# Tuning a minibinder against a pentapeptide repeat protein

The target is a pentapeptide repeat-containing protein from Staphylococcus simiae, or possibly one domain of it. The binding site spans a series of short strands and their neighbouring loops.

Target sequence: MAQKDLSLSVFTNDSYKRLKHHATNFRNSMYDDLEVIKSSFKNCNFNEGVFKNIKQVTQNKFSSCDCDDTIFDNVTFDNNMFKHINFQNTTFDDCTMTDDTLTKVNFNGTVIRHLNITNVTFKNVLFNNVDITNTLFDNVTFKNCTFSNVTINQSILSDKLVKALTKQGVLITNTANQ

Starting minibinder: MDNYFYFNAEDSIHVLAIEGKKLKLVEKIPKKELSHEEKVAYIKQQFDQVIYGGLIEMYEDYAKKVKKEEQ

Predicted starting complex, target first:
């Protein structure tokens, strides 16, 4: 089946519900002021995209997607499932994640600046060359995750989480207890 | 006036200038030569130019899809 080509698209001021995309090419697309709800994206390419002011990314399933060199700026994620996602060289600025599950995700080269994470489980996730600042970790679980060259600075973590991540080799500085 | 425009390509940031009604490639800056902050700043400028100006029909459909994938 031929791959659907939605590359170089601009999506603005809309609410998308119950979308189903398989092997859709979204490369170089721009997303502004959207909601995406109860949708499924499988084998999609989001590389070189920018998501900004996304009011709701809610109850979606993302599987086997690429998000290389993508920016998420002021995006609210709620109750999503991410499985086999490549977040290589991504940026998360001023985002929120609540009740999400991330499994077999790669964060190689990702920078996170001001991300409020609540009730999130990371399972079988690779963190390599990751820089995290000004981020809240509230009820966050890491299961079978790998950490290499990871820093967390100016963030809020429980003492228990600090101890666990430091044991895994994460460099944590200027932190506050939640 | 310094009216440069930017496009996030796979391995580089393309620096573009207006020539008539089109964007002309002035320079490709390899992403390896940029700090994270510089790269993000260029990409955020691209976003604004696309949202408010269409970034001259998104860089003429990204240079006609890179000359039809290098034919």

On the target's strands, hydrophobic Val10, Met30, Val50, Ile71 and Val111 lie alongside charged Asp32, Lys52, Asp73 and Asp93. Its loops contribute Leu8, Arg27, Glu48 and Asp69, among others.

Every structure and outcome here comes from computation, and none from measurement. Each variant mutates the binder and is compared with the current lead, initially the starting design.

## 1. Phe47 to Leu

Problem: Phe47, in the binder's first helix, packs against the target's Met30, Tyr31, Asp32, Val50 and Lys52. Does mutating it to Leu impair binding?

Solution: Yes, predicted binding is severely impaired. The variant cannot be placed reliably on the target, so its contacts are unknown. Leu is hydrophobic too, but may be a poor substitute for a flat ring here. Phe47 stays.

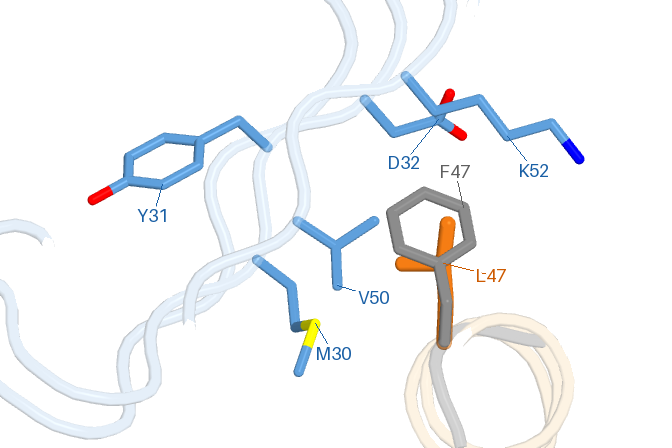
Phe47 to Leu beside target Met30, Asp32, Val50 and Lys52, with the old side chain gray, the new one orange and target residues blue. Only one of the repeated predictions is pictured each time, with dashes for its possible hydrogen bonds; the description keeps to bonds found in a majority of the models.

## 2. Glu10 to Asp and Ile43 to Val

Problem: The binder's loop residue Glu10 forms a salt bridge with target Arg27, while Ile43, in the first helix, touches target Ile71. Predict the consequence of shortening them to Asp and Val.

Solution: Probably no change in engagement. Both contacts survive, which may explain the tolerance, although Asp10 sits near the like-charged target Glu48. Neither mutation is kept.

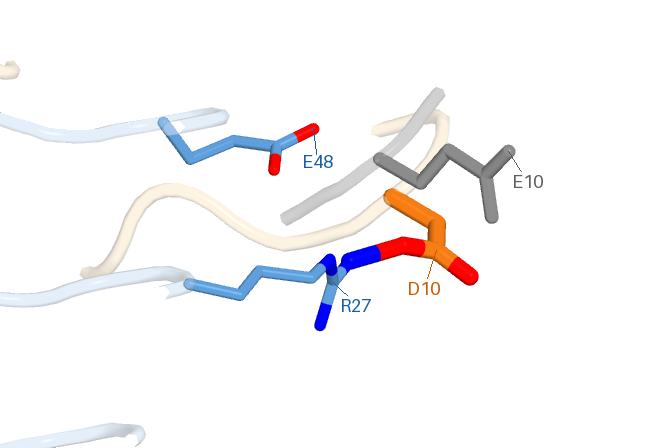
Glu10 to Asp, with target Arg27 and Glu48.

## 3. Ile56 to Leu

Problem: Ile56, in the binder's second helix, has no lasting contact with the target. True or false: Ile56 to Leu would boost affinity.

Solution: True, predicted affinity goes up. Leu56 packs against target Val10, and the binder shifts position. Its Lys31 swaps salt bridge partners from target Asp69 to Glu48, and its Tyr52 gains hydrogen bonds to target Asp32 and Asn53. Leucine branches farther from the backbone, which may suit Val10 better, though the shift could also contribute. This becomes the current lead.

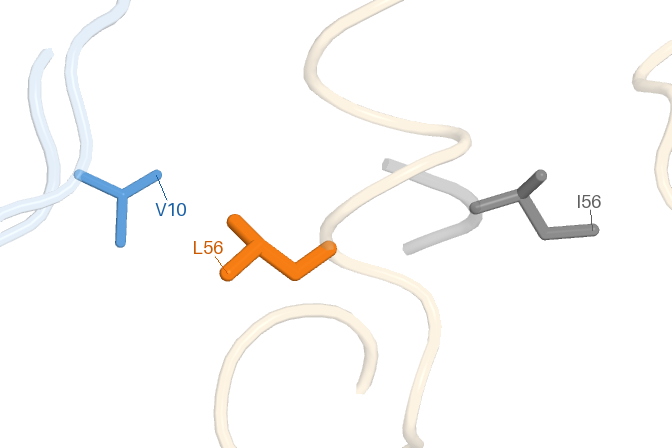
Ile56 to Leu near target Val10, with the old binder laid onto the new pose.

## 4. Tyr59 to Leu and Glu70 to Ala

Problem: In the current lead's second helix, Tyr59 covers target Leu8, Val10 and Met30 and hydrogen bonds to the Leu8 backbone. Glu70 makes no regular contact. Would dropping Tyr59 to Leu plus Glu70 to Ala from the panel mean missing a better binder?

Solution: No, predicted binding declines sharply. Neither new residue holds onto the target, and the binder's Ala63 and Lys67 lose their packing against target Leu8 and Ser7. Losing the tyrosine is the likelier cause, but the pairing leaves that unproven. Both mutations are discarded.

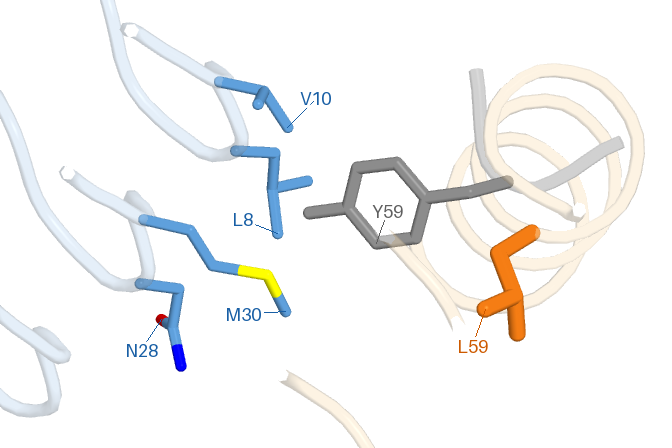
Tyr59 to Leu, with target Leu8, Val10 and Met30.

## 5. Lys31 to Glu

Problem: Lys31, in a binder loop, pairs with target Glu48. How does reversing its charge with Glu affect recognition?

Solution: Recognition looks essentially the same in the prediction. Glu31 puts like charges close together, but the binder's Lys39 picks up a salt bridge to Glu48, perhaps compensating. The current lead keeps Lys31.

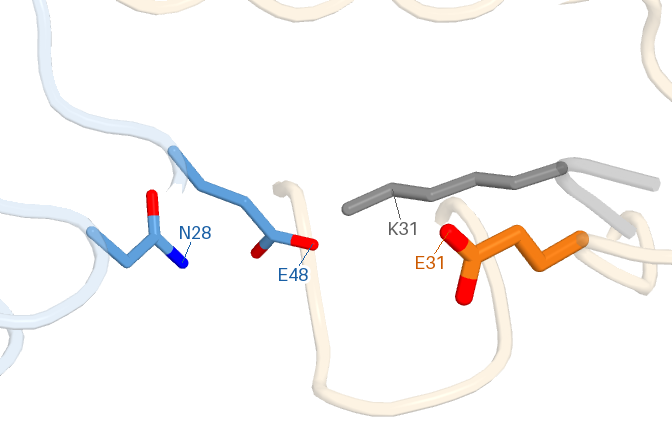
Lys31 to Glu, with target Asn28 and Glu48.

## 6. His36 to Lys

Problem: His36, in the binder's first helix, hydrogen bonds to target Thr91. So if I introduce Lys, does binding go down?

Solution: No, it is predicted to hold steady. Lys36 gives up Thr91 but touches target Asn89 and hydrogen bonds to the Gly109 backbone. This looks like an even trade, and it is not adopted.

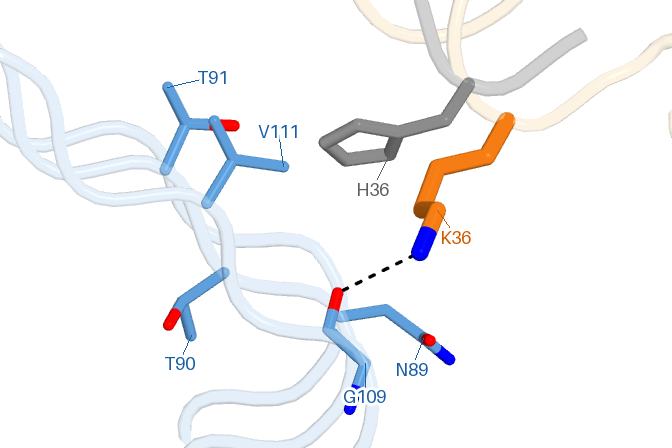
His36 to Lys, with target Asn89, Thr91 and Gly109.

## 7. Tyr52 to His

Problem: Tyr52, in the binder's first helix, hydrogen bonds to target Asp32 and Asn53. Does Tyr52 to His impair binding?

Solution: No, modelled binding is left intact. His52 has no persistent contact, while the binder's Asn8 and Ala9 gain hydrogen bonds to the backbone of target Glu48 and to Asn28, respectively. The tyrosine's bonds appear dispensable, but with no gain, it stays.

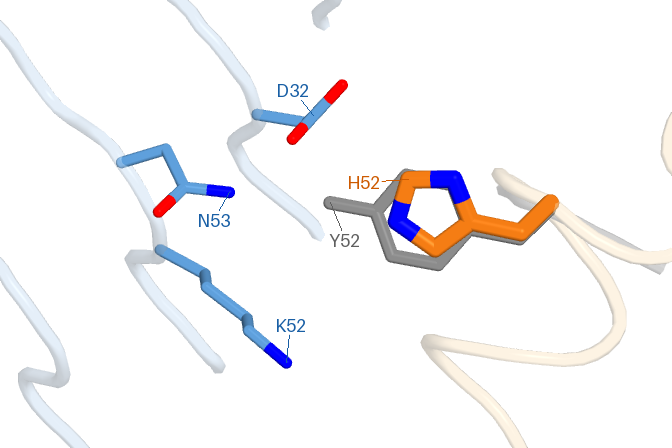
Tyr52 to His, with target Asp32 and Asn53.

## 8. Phe47 to Ser

Problem: The binder's Phe47 still rests on target Met30, Tyr31, Asp32, Val50 and Lys52. Predict the consequence of Phe47 to Ser.

Solution: Probably weaker engagement. Ser47 retains only Met30 and Val50, suggesting that the ring's broad coverage matters. The contacts do not explain why Leu costs more, and that comparison involved a different lead. Phe47 remains.

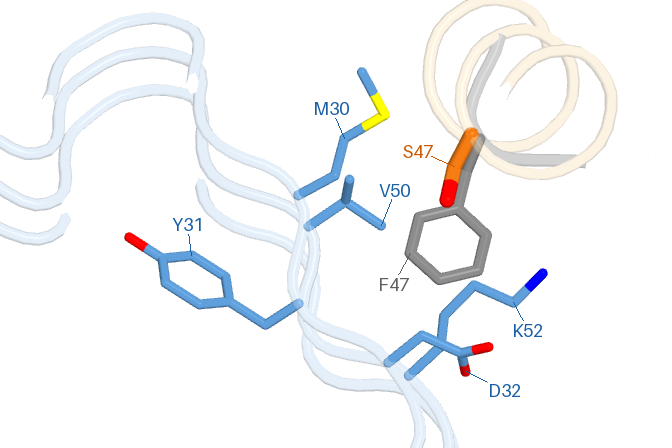
Phe47 to Ser, with target Met30, Tyr31, Asp32, Val50 and Lys52.

## 9. Ala9 to Asn and Tyr59 to Gln

Problem: The binder's loop residue Ala9 just grazes target Asn28 and Glu48, while Tyr59 spans target Leu8, Val10 and Met30. True or false: Ala9 to Asn with Tyr59 to Gln would boost affinity.

Solution: False, computed affinity goes down. Asn9 hydrogen bonds to target Arg27 and, through its backbone, to Asn28. Gln59 keeps only Met30, losing the other packing and the bond to the Leu8 backbone. Suspicion again falls on removing the tyrosine, though it is not isolated. Neither mutation is kept.

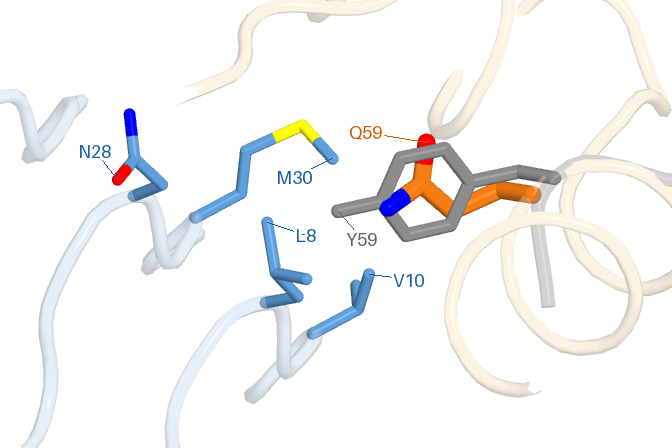
Tyr59 to Gln, with target Leu8, Val10 and Met30.

## 10. His36 to Arg and Lys44 to Tyr

Problem: In the binder's first helix, His36 bonds to target Thr91. Lys44 touches target Ile71 and pairs with Asp93, but lies near the positive Arg113. Would skipping His36 to Arg plus Lys44 to Tyr mean missing a better binder?

Solution: Yes, this variant is predicted to bind better. Arg36 keeps the Thr91 bond, adds bonds to the backbone of target Thr90 and Gly109, and packs on Val111. Tyr44 lies against target Ile71 and Asp73 and hydrogen bonds to the latter, giving up both the salt bridge and the nearby like charge. Either mutation could drive the gain, and both enter the current lead.

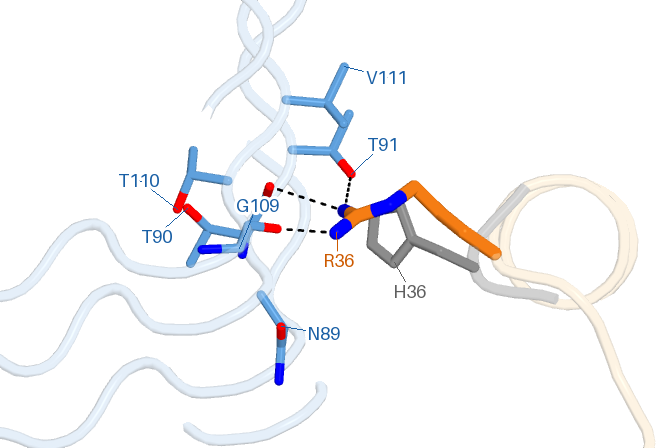
His36 to Arg, with target Thr90, Thr91, Gly109 and Val111.

## 11. Glu70 to Asp

Problem: In the current lead, Glu70 of the second helix forms a salt bridge with target Arg27. What does Glu70 to Asp do to recognition?

Solution: Predicted recognition barely changes. The shorter Asp70 loses the contact, so this bridge probably contributes little. Glu70 is retained.

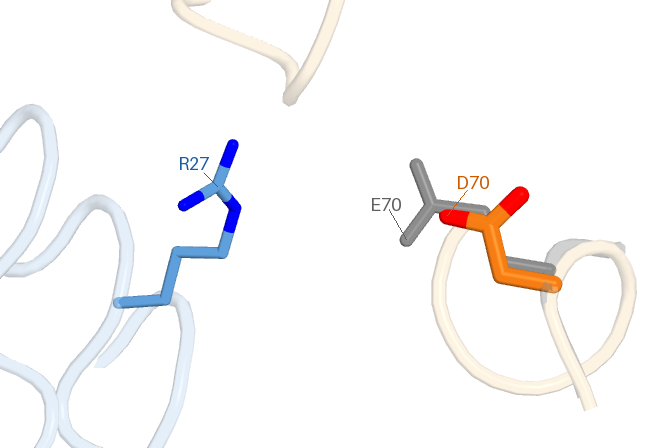
Glu70 to Asp, with target Arg27.

## 12. Phe47 to Trp

Problem: The binder's Phe47 now contacts target Met30, Asp32, Val50 and Lys52. If I introduce Trp, does binding go down?

Solution: No, it holds steady in the model. Trp47 covers the same residues plus target Tyr31, consistent with a preference for an aromatic ring. Some neighbouring contacts disappear, including the salt bridge from binder Asp48 to target Lys52, perhaps offsetting any benefit. Phe47 stays.

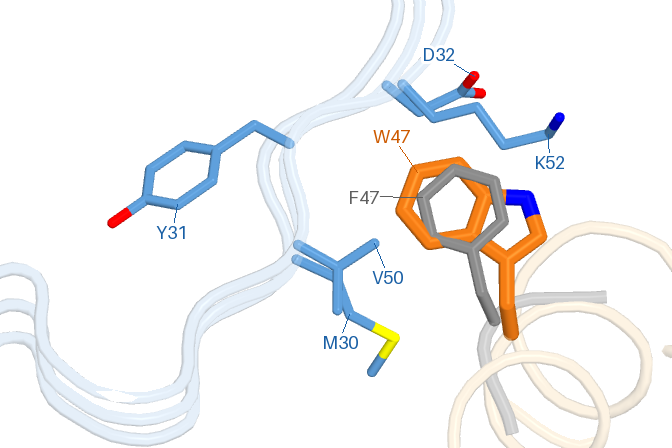
Phe47 to Trp, with target Met30, Tyr31, Asp32, Val50 and Lys52.

## 13. Ala17 to Leu and Tyr52 to Glu

Problem: Ala17, in the binder's second strand, has no consistent target contact, and Tyr52 hydrogen bonds to target Asn53. Does Ala17 to Leu with Tyr52 to Glu impair binding?

Solution: No, binding is expected to stay about the same. Neither new side chain settles against the target, again suggesting that position 52 matters little. The current lead is unchanged.

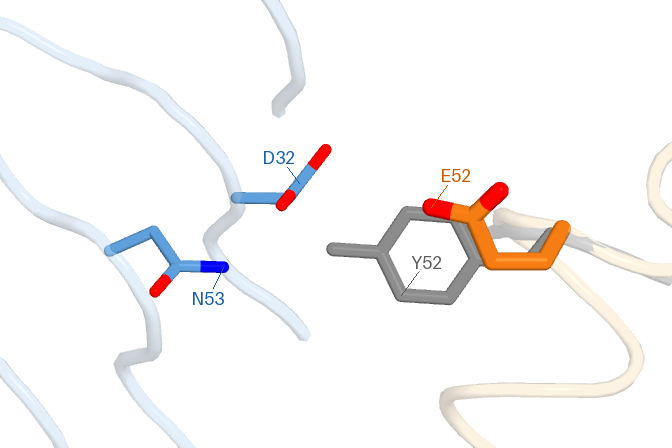
Tyr52 to Glu, with target Asp32 and Asn53.

## 14. Arg36 to Tyr

Problem: The binder's Arg36 bonds to target Thr91 and the backbone of Thr90 and Gly109, and touches Val111. Predict the consequence of Arg36 to Tyr.

Solution: Probably weaker engagement. Tyr36 keeps only the Thr91 bond. A stiff ring with one hydroxyl seems unable to match arginine's flexible reach and multiple hydrogen bond donors. Arg36 stays.

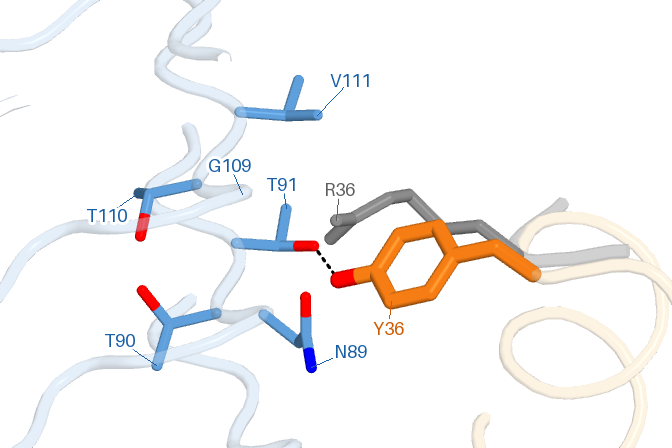
Arg36 to Tyr, with target Thr90, Thr91, Gly109 and Val111.

## 15. Arg36 to Phe

Problem: The binder's Arg36 combines those hydrogen bonds with packing on target Val111. True or false: Arg36 to Phe would boost affinity.

Solution: False, predicted affinity falls. Phe36 packs against target Asn89 and Val111, but its side chain cannot make those hydrogen bonds. Packing alone apparently does not replace them, and Arg36 is kept.

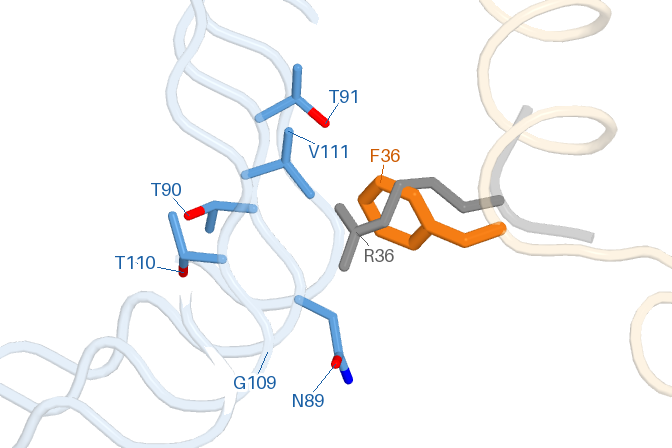
Arg36 to Phe, with target Asn89, Thr91, Gly109 and Val111.

## 16. Glu10 to Asn

Problem: The binder's Glu10 lies against target Arg27 and forms a salt bridge with it. Would leaving out Glu10 to Asn mean missing a better binder?

Solution: No, it is predicted to bind about the same. Neutral Asn10 still touches Arg27 without the bridge, so the charge seems optional. The mutation is not carried forward.

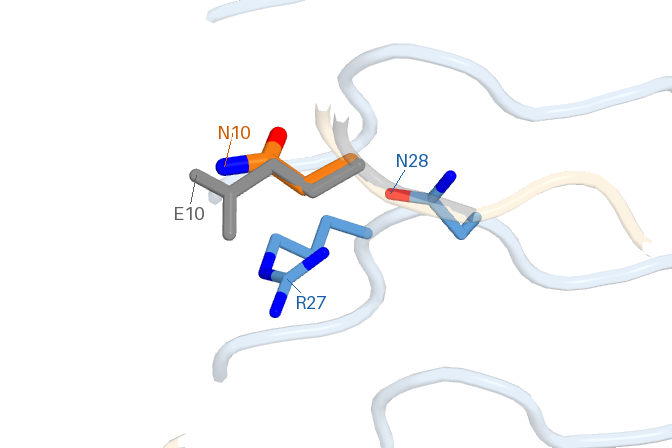
Glu10 to Asn, with target Arg27 and Asn28.

## 17. Ile43 to Met

Problem: Ile43, in the binder's first helix, packs against target Val50 and Ile71. How does Ile43 to Met affect recognition?

Solution: Predicted recognition improves. Met43 keeps those contacts and extends to target Glu48. The binder's Asn8 moves its hydrogen bond from the Glu48 backbone to the side chain, and Phe47 regains target Tyr31. A longer, flexible side chain probably fills this space better. This becomes the current lead.

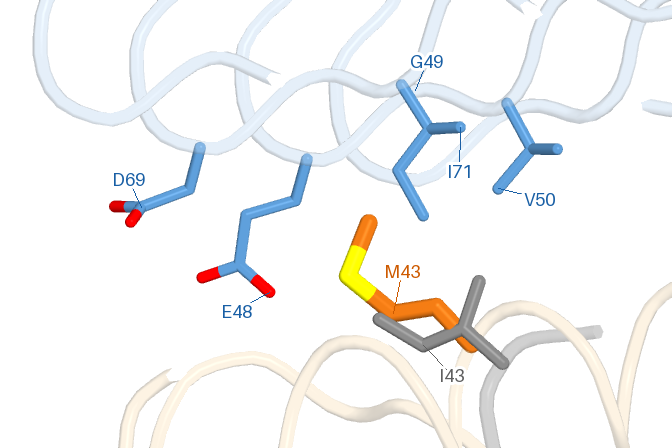
Ile43 to Met, with target Glu48, Val50 and Ile71.

## What this target wants

The best design carries Ile56 to Leu, His36 to Arg, Lys44 to Tyr and Ile43 to Met. It is predicted to bind far better than the starting design, with a confidently modelled interface.

Final sequence: MDNYFYFNAEDSIHVLAIEGKKLKLVEKIPKKELSREEKVAYMYQQFDQVIYGGLLEMYEDYAKKVKKEEQ

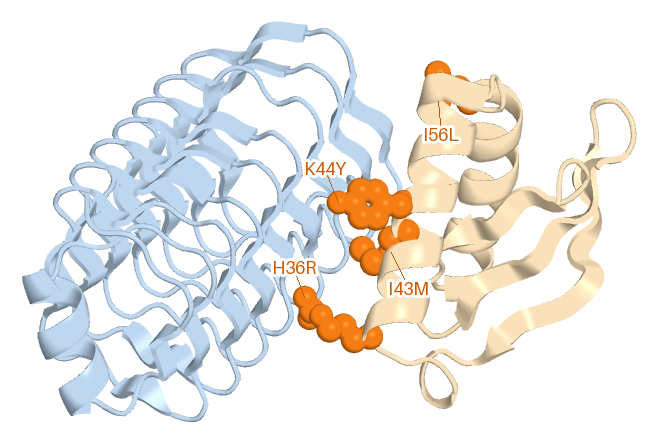
The final complex, with the target pale blue, the binder pale orange and side chains that differ from the start as orange spheres.

The predictions favor broad packing across the target's strands. Binder position 47 wants an aromatic ring, Phe or Trp, over target Met30 and Val50. Met43 suits the space by target Glu48, Val50 and Ile71, and Leu56 suits target Val10. Tyr59 looks worth preserving against target Leu8, Val10 and Met30, although it is only ever changed alongside another residue.

Near the target's Thr90 and Gly109, the predictions favor a long hydrogen bond donor such as Arg36. Its gain over His is shared with Tyr44, which lies against target Ile71 and Asp73, and cannot be apportioned.

The polar contacts of binder positions 10, 31, 52 and 70 appear negotiable. What the predictions discourage is Leu or Ser at 47, Phe or Tyr in place of Arg36, and probably giving up the ring at 59.